# A minibinder along a strand of a CENP-V/GFA protein

The target was a CENP-V/GFA domain-containing protein from Rhodobacterales, possibly a single domain of it: MAVTTAVHEGGCRCGSVRYEMVGHHTYSGICHCDDCRRATGGAYVPWFGSDPKNFSVTEGTISEYESSPGIWRGFCGTCGSPLTFRGEGWNDVAITIASLDDPNSITPESNVYLKERLRWVRFNEDMRNYDGFPD

The starting design was a minibinder of 79 residues: QRRLVYLIEVDEPFEVDPDKPNVISATLDGVPVEVTVEPPVKLKNGKYAYRVTVKIDDVNRDGTLIIKGDRFRVTAFLN

Here is the predicted structure of the unmutated complex.
Amino acid sequence: MAVTTAVHEGGCRCGSVRYEMVGHHTYSGICHCDDCRRATGGAYVPWFGSDPKNFSVTEGTISEYESSPGIWRGFCGTCGSPLTFRGEGWNDVAITIASLDDPNSITPESNVYLKERLRWVRFNEDMRNYDGFPD
Amino acid sequence: QRRLVYLIEVDEPFEVDPDKPNVISATLDGVPVEVTVEPPVKLKNGKYAYRVTVKIDDVNRDGTLIIKGDRFRVTAFLN
Repeated sequence: MAVTTAVHEGGCRCGSVRYEMVGHHTYSGICHCDDCRRATGGAYVPWFGSDPKNFSVTEGTISEYESSPGIWRGFCGTCGSPLTFRGEGWNDVAITIASLDDPNSITPESNVYLKERLRWVRFNEDMRNYDGFPD
Repeated sequence: QRRLVYLIEVDEPFEVDPDKPNVISATLDGVPVEVTVEPPVKLKNGKYAYRVTVKIDDVNRDGTLIIKGDRFRVTAFLN
């Protein structure tokens, strides 16, 4: 009996940075907070989480900046594509779902930080929905 | 094009000859789809891991994917 593990590949717009995440994501959700909107230029940001052991950069290097004390946001230094969020207090690395080669392979299961949602953005009210982060 | 990658671990290796066509096949809801396999990597636990790539022309296609070869049959559900 074979054991099968999915490999989720992705990268930046220009192809300079490639990554893979092996196996199961730890969470998936859409963040509506102001910081995520400014960091990406999007009205909201779908993320998936990975145990750091399961996430690898396979080509190039992720550039990072400290967006808050102990919190690092990663991007492609060549094209600017936002890729990762990690740091102190977080066990996981978060990766943008939109940067996956197959963005449909990981479906968001929650909306978080809805208290900062832009009022012209609609969201799935039947999803798990949080004004801030879930407990 | 939808590109799917799997690591398939088996107890016994099977031949992947770079000079010959792949000995594995894949179907989506019974319809053949392109599949390739790389030579295996031996894992610390003694099993062999094969990196298998499936390519599906329609990015919105869902269904039941079956990947099979001499020593395995794998089912994945695409959404």

The site centred on a strand near the target's N-terminus. The binder's first strand lay alongside it, with binder V5, L7 and E9 making backbone hydrogen bonds to target V7, T5 and V3, respectively. Binder V5 and L7 also leaned on target V7, binder Y6 covered target T4 and A6, and binder V74 met target T4. Salt bridges joined binder R2 to target D102, binder R3 to target E9, and binder R51 to target E9 and E20.

Every structure and outcome here was computed, and no experiment stands behind any of them. Each variant was built on the best design so far, the incumbent, and compared with it. All mutations were in the binder.

## The paired strand

The first variant, R2->V + L4->A + E9->D, came out far behind in the prediction. The model could no longer place the binder with confidence, so there were no new contacts to inspect. Valine could not replace the charge that binder R2 had offered target D102, and aspartate had less reach than the glutamate that had rested against target V3. Binder L4 had only grazed target D102. The missing salt bridge was a plausible cause, though it was not tested alone.

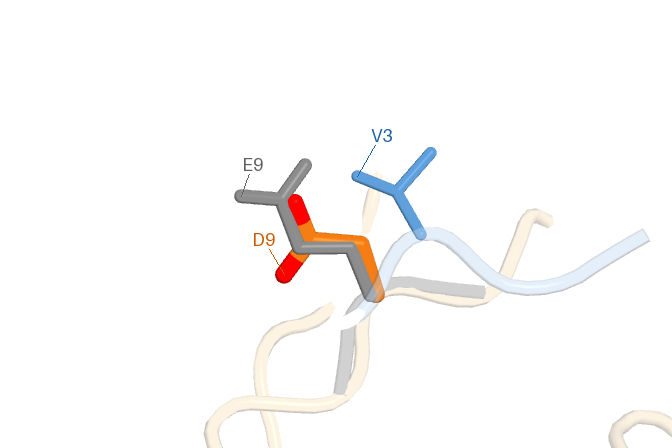
Binder E9->D beside target V3, with the variant laid onto the earlier design's pose, the old side chain in gray, the new one in orange and the target in blue. Here and below, any dashes link polar atoms that lie close in one sampled model; some don't hold up in repeat predictions, and the text doesn't count them.

With R2->Y + V5->A + L7->Q, predicted affinity fell sharply, and no reliable arrangement of the complex emerged. Binder V5 and L7 had enclosed target V7 in nonpolar side chains. Alanine offered less surface and glutamine brought a polar amide, so that patch probably suffered, while tyrosine removed the charge facing target D102.

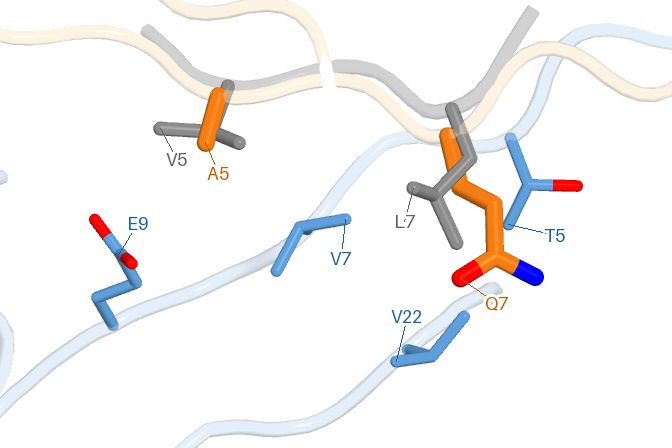
Binder L7->Q + V5->A, with target T5, V7, E9 and V22.

## Around the target's first residues

K47->R + K68->A + R71->K came out ahead in the prediction and became the incumbent. Binder K47 had only brushed target V3, whereas the arginine donated a hydrogen bond to the backbone of target M1. Binder D11, itself unchanged, gained a hydrogen bond to that backbone too. Arginine's long reach and branched polar tip may have helped secure the end of the target chain. Binder positions 68 and 71 had no lasting contact before or after, but an indirect contribution could not be excluded.

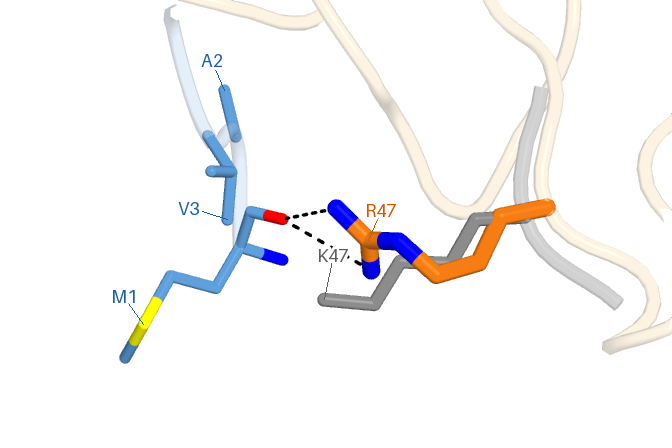
Binder K47->R, with target M1, A2 and V3.

Predicted affinity held about level with L4->Y + V74->A, and the incumbent stayed. Tyrosine at binder position 4 skimmed target D102 just as leucine had, and alanine at position 74 still reached target T4. Both positions seemed to allow some latitude in size.

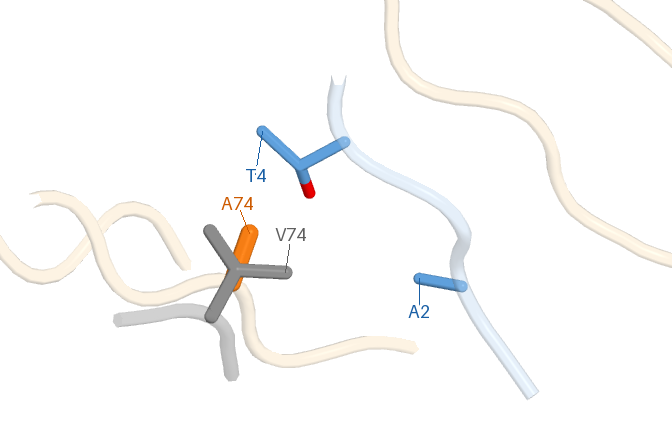
Binder V74->A, with target A2 and T4.

## The middle of the first strand

Y6->F + L7->I + R47->E was far less likely to bind, by the model, which found no dependable placement for it. Binder Y6, previously against target A6, lost its hydroxyl. Binder L7, against target V7, became a side chain that branches closer to the backbone. Glutamate could not donate the hydrogen bond that binder R47 had given target M1. Any of these might have contributed.

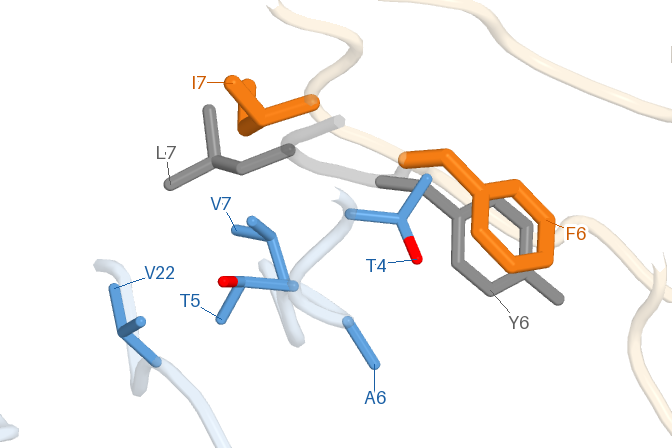
Binder L7->I + Y6->F, with target T4, T5, A6, V7 and V22.

For L4->K + I8->E, the prediction was a steep fall in affinity. The old contacts had been light, binder L4 with target D102 and binder I8 with target A2, V3 and T4, yet the variant's position on the target became uncertain. Those contacts explained little. Perhaps charged groups were costly to bring so close to the paired strands, where they would have to shed some water.

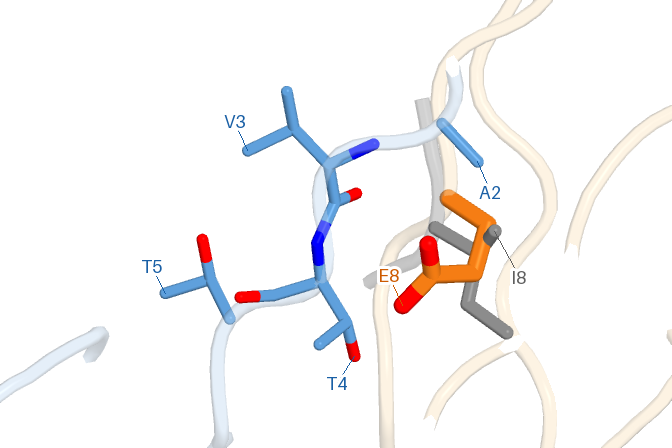
Binder I8->E laid onto the earlier design's pose, with target A2, V3, T4 and T5.

The single mutation L7->F came out far behind in the prediction. Leucine had made a backbone hydrogen bond with target T5 while its side chain sat against target V7. With phenylalanine, the model settled on no convincing complex. Being hydrophobic was evidently not enough here, and the rigid ring was probably too bulky to let the backbones meet.

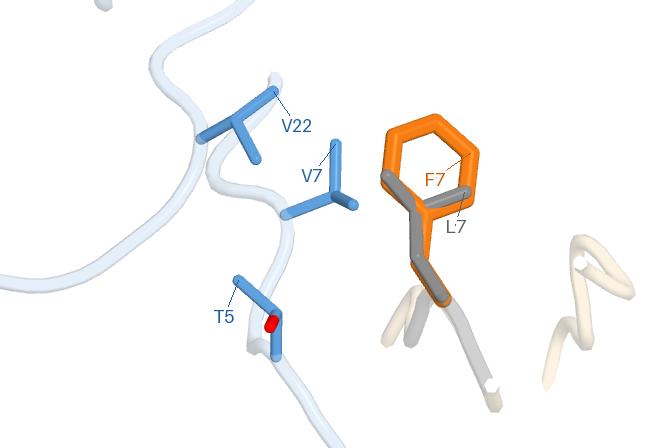
Binder L7->F, with target T5, V7 and V22.

## The binder's outskirts and the contacts near target M1

P21->N + N60->T + R73->E left predicted affinity essentially unchanged and was not kept. Binder positions 21 and 60 lay in loops and position 73 in the seventh strand. None held a persistent contact with the target in either form, which fitted the indifference even to a charge reversal.

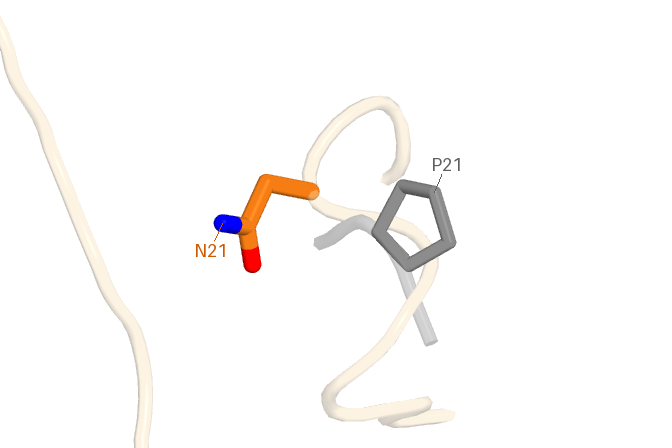
Binder P21->N, with no target residue close enough to be drawn.

Predicted affinity fell with L7->I + E9->D + R47->E. The strands stayed paired: binder I7 kept the backbone bond to target T5 and the contact with target V7, and binder D9 kept the backbone bond to target V3. However, binder E47 no longer engaged target M1, and binder D11 lost its hydrogen bond there as well. That pointed to the loss of arginine, although the strand mutations could have carried costs of their own.

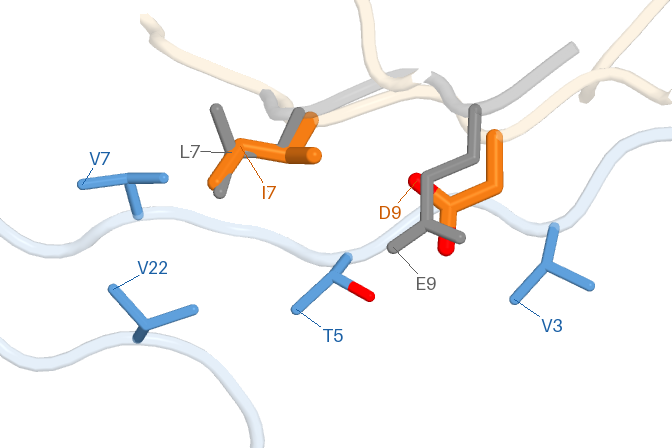
Binder L7->I + E9->D, with target V3, T5, V7 and V22.

V10->W + D11->V + R47->W was less likely to bind than the incumbent, by the model. Tryptophan at binder position 10 lay against target M1 and A2, which valine had hardly reached. But binder V11 had no polar side chain to offer, and binder W47 only grazed target M1 and V3, so the hydrogen bonds to target M1 disappeared. Added nonpolar surface apparently did not make up for them.

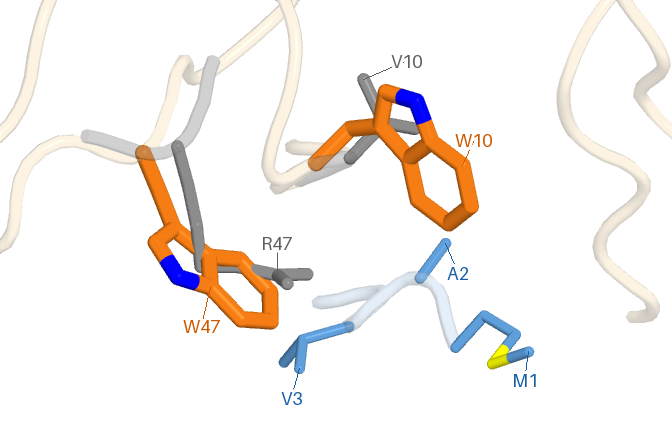
Binder V10->W + R47->W, with target M1, A2 and V3.

## Side chains facing target T4 and V7

With I8->L alone, predicted affinity rose, and this variant became the incumbent. Isoleucine had made only glancing contact with target A2, V3 and T4, while leucine settled against target T4. The two side chains contain the same atoms, so the gain was probably a matter of shape, with leucine's more distant branch placing its methyl groups against the threonine.

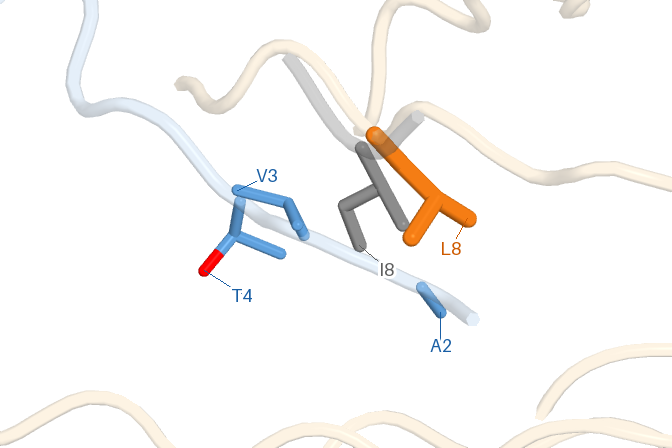
Binder I8->L, with target A2, V3 and T4.

V5->M + L8->F landed far behind in the prediction, without a trustworthy model of the complex. Binder V5 had fitted against target V7, and binder L8 against target T4. Both replacements were larger and may have crowded the pairing, and methionine also has less preference for strands than valine. Their effects could not be separated.

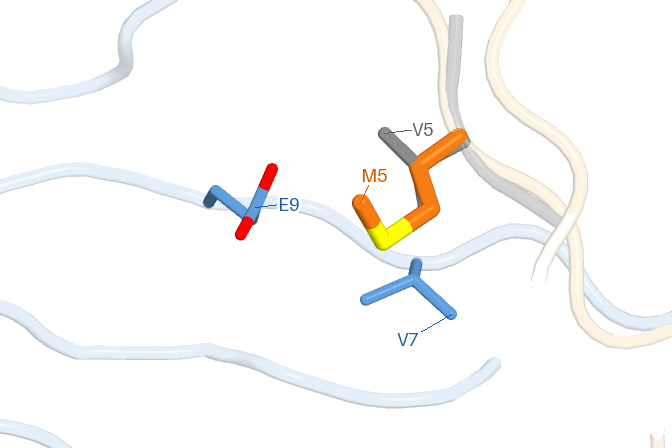
Binder V5->M, with target V7 and E9.

## The supporting strands and the pairing edge

The model rated E34->S + I66->V + R73->E about as likely to bind as the incumbent, which was retained. These positions, in the binder's third, sixth and seventh strands, had no regular contact with the target before or after. Trimming side chains and altering charge there made no evident net difference.

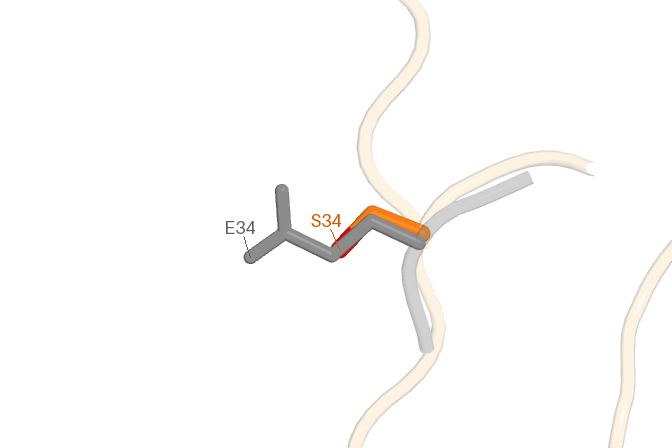
Binder E34->S, with no target residue near enough to be shown.

V5->D + E9->Y + D11->M brought a large fall in predicted affinity, and the binder could not be positioned reliably. Aspartate, a poor strand former, put a charge where binder V5 had met the nonpolar target V7. Tyrosine added bulk where binder E9 had paired with target V3, and methionine removed the carboxylate that binder D11 had presented to target M1. Each was a reasonable suspect.

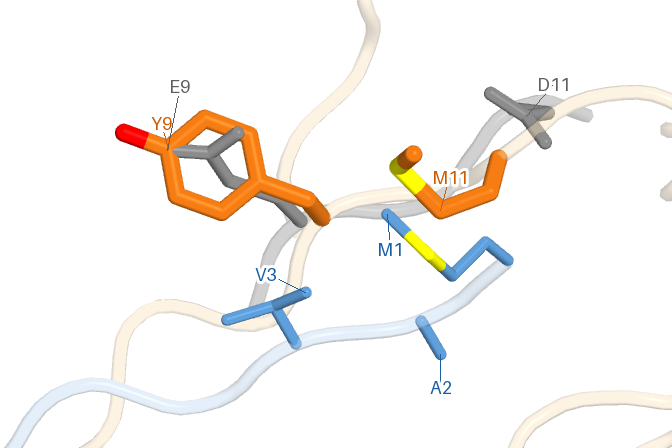
Binder E9->Y + D11->M laid onto the earlier design's pose, with target M1, A2 and V3.

## The binder's body and the aromatic contacts

A49->Q + D57->P came out ahead in the prediction and was carried forward. Neither binder position 49, in the fifth strand, nor position 57, in a loop, held a steady contact before or after. Elsewhere, the binder's C-terminal N79 came to rest against S105 in a target helix. Proline restricts the backbone and might have adjusted the fold, but the credit could not be assigned to either mutation.

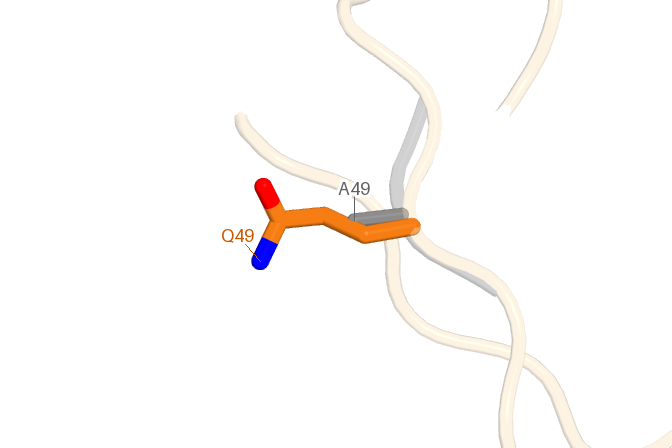
Binder A49->Q, with no target residue within drawing distance.

Y6->F + P57->D + F72->L made binding much less likely, by the model. Binder Y6 had covered target T4 and A6, whereas phenylalanine kept only target T4. Binder L72 still met target A2, as F72 had, but binder V74 lost its contact with target A2, and binder N79 left target S105. The packing seemed to have loosened in several places. Both variants containing Y6->F had fared very poorly, which suggested a role for the hydroxyl without isolating it.

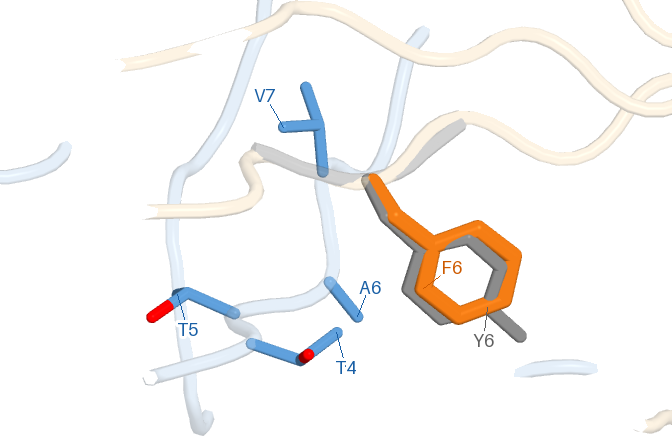
Binder Y6->F, with target T4, T5, A6 and V7.

Predicted affinity rose with P18->E + K44->E + L78->V, and it took over as incumbent. The glutamates sat in binder loops and the valine in the seventh strand, and none of these positions engaged the target consistently in either design. The contacts did not explain the gain. Binder N79 even lost touch with target S105, suggesting that this contact was dispensable.

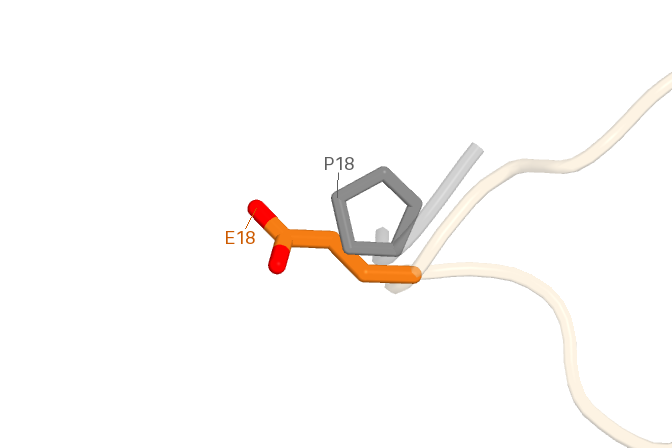
Binder P18->E, with no target residue close enough to appear.

Y50->H + V52->A came out behind in the prediction and was dropped. Neither position in the binder's fifth strand had a stable target contact in either form, yet binder Y6 lost its packing against target T4, and binder V10 its packing against target A2. Smaller side chains may have weakened the support that the fold gave the first strand.

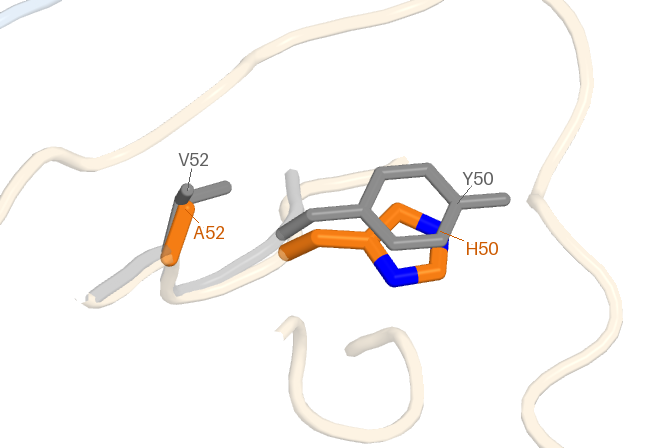
Binder Y50->H + V52->A, with no target residue near enough to be drawn.

## The whole interface

The best design overall was the one produced by P18->E + K44->E + L78->V: QRRLVYLLEVDEPFEVDEDKPNVISATLDGVPVEVTVEPPVKLENGRYQYRVTVKIPDVNRDGTLIIAGDKFRVTAFVN

It also carried K47->R + K68->A + R71->K, I8->L, and A49->Q + D57->P. It came out far ahead of the starting design in the prediction, with a confidently modelled interface.

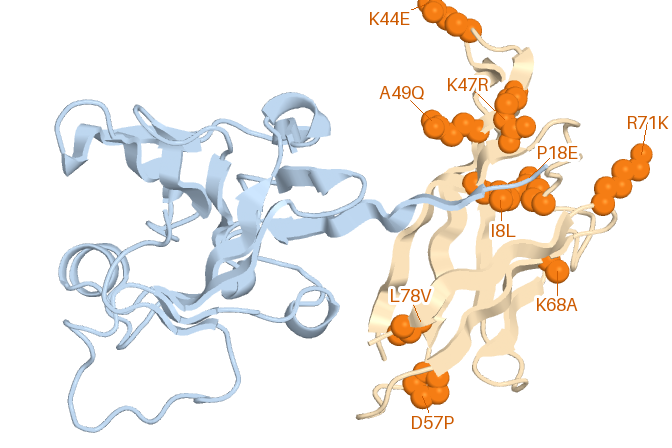
The whole final complex, with the target in pale blue, the binder in pale orange and the side chains that differ from the start as orange spheres.

Against this target, the predictions favored a binder strand whose positions 5, 7 and 9 paired with the backbone of target V7, T5 and V3. The preferred side chains were moderate in size and nonpolar: binder V5 against target V7, binder L7 against target V7 and V22, and binder L8 against target T4. Single mutations gave the clearest evidence, favoring leucine over phenylalanine at binder position 7 and over isoleucine at position 8. Binder Y6 spread over target T4 and A6, while binder V10, F72 and V74 gathered around target A2.

Polar contacts held both ends of the favored interface. At one end, binder R47 and D11 hydrogen-bonded to the backbone of target M1. At the other, binder R2, R3 and R51 kept their salt bridges to the acidic target residues D102, E9 and E20, although binder R3 and R51 were never varied.

The predictions went against variants that put bulkier, polar or charged side chains at binder positions 5, 7 or 8, replaced binder R2 or Y6, gave up the hydrogen bonds to target M1, or shrank binder Y50 and V52. Most of those warnings came from combined mutations, so they applied more securely to the combinations than to any single residue.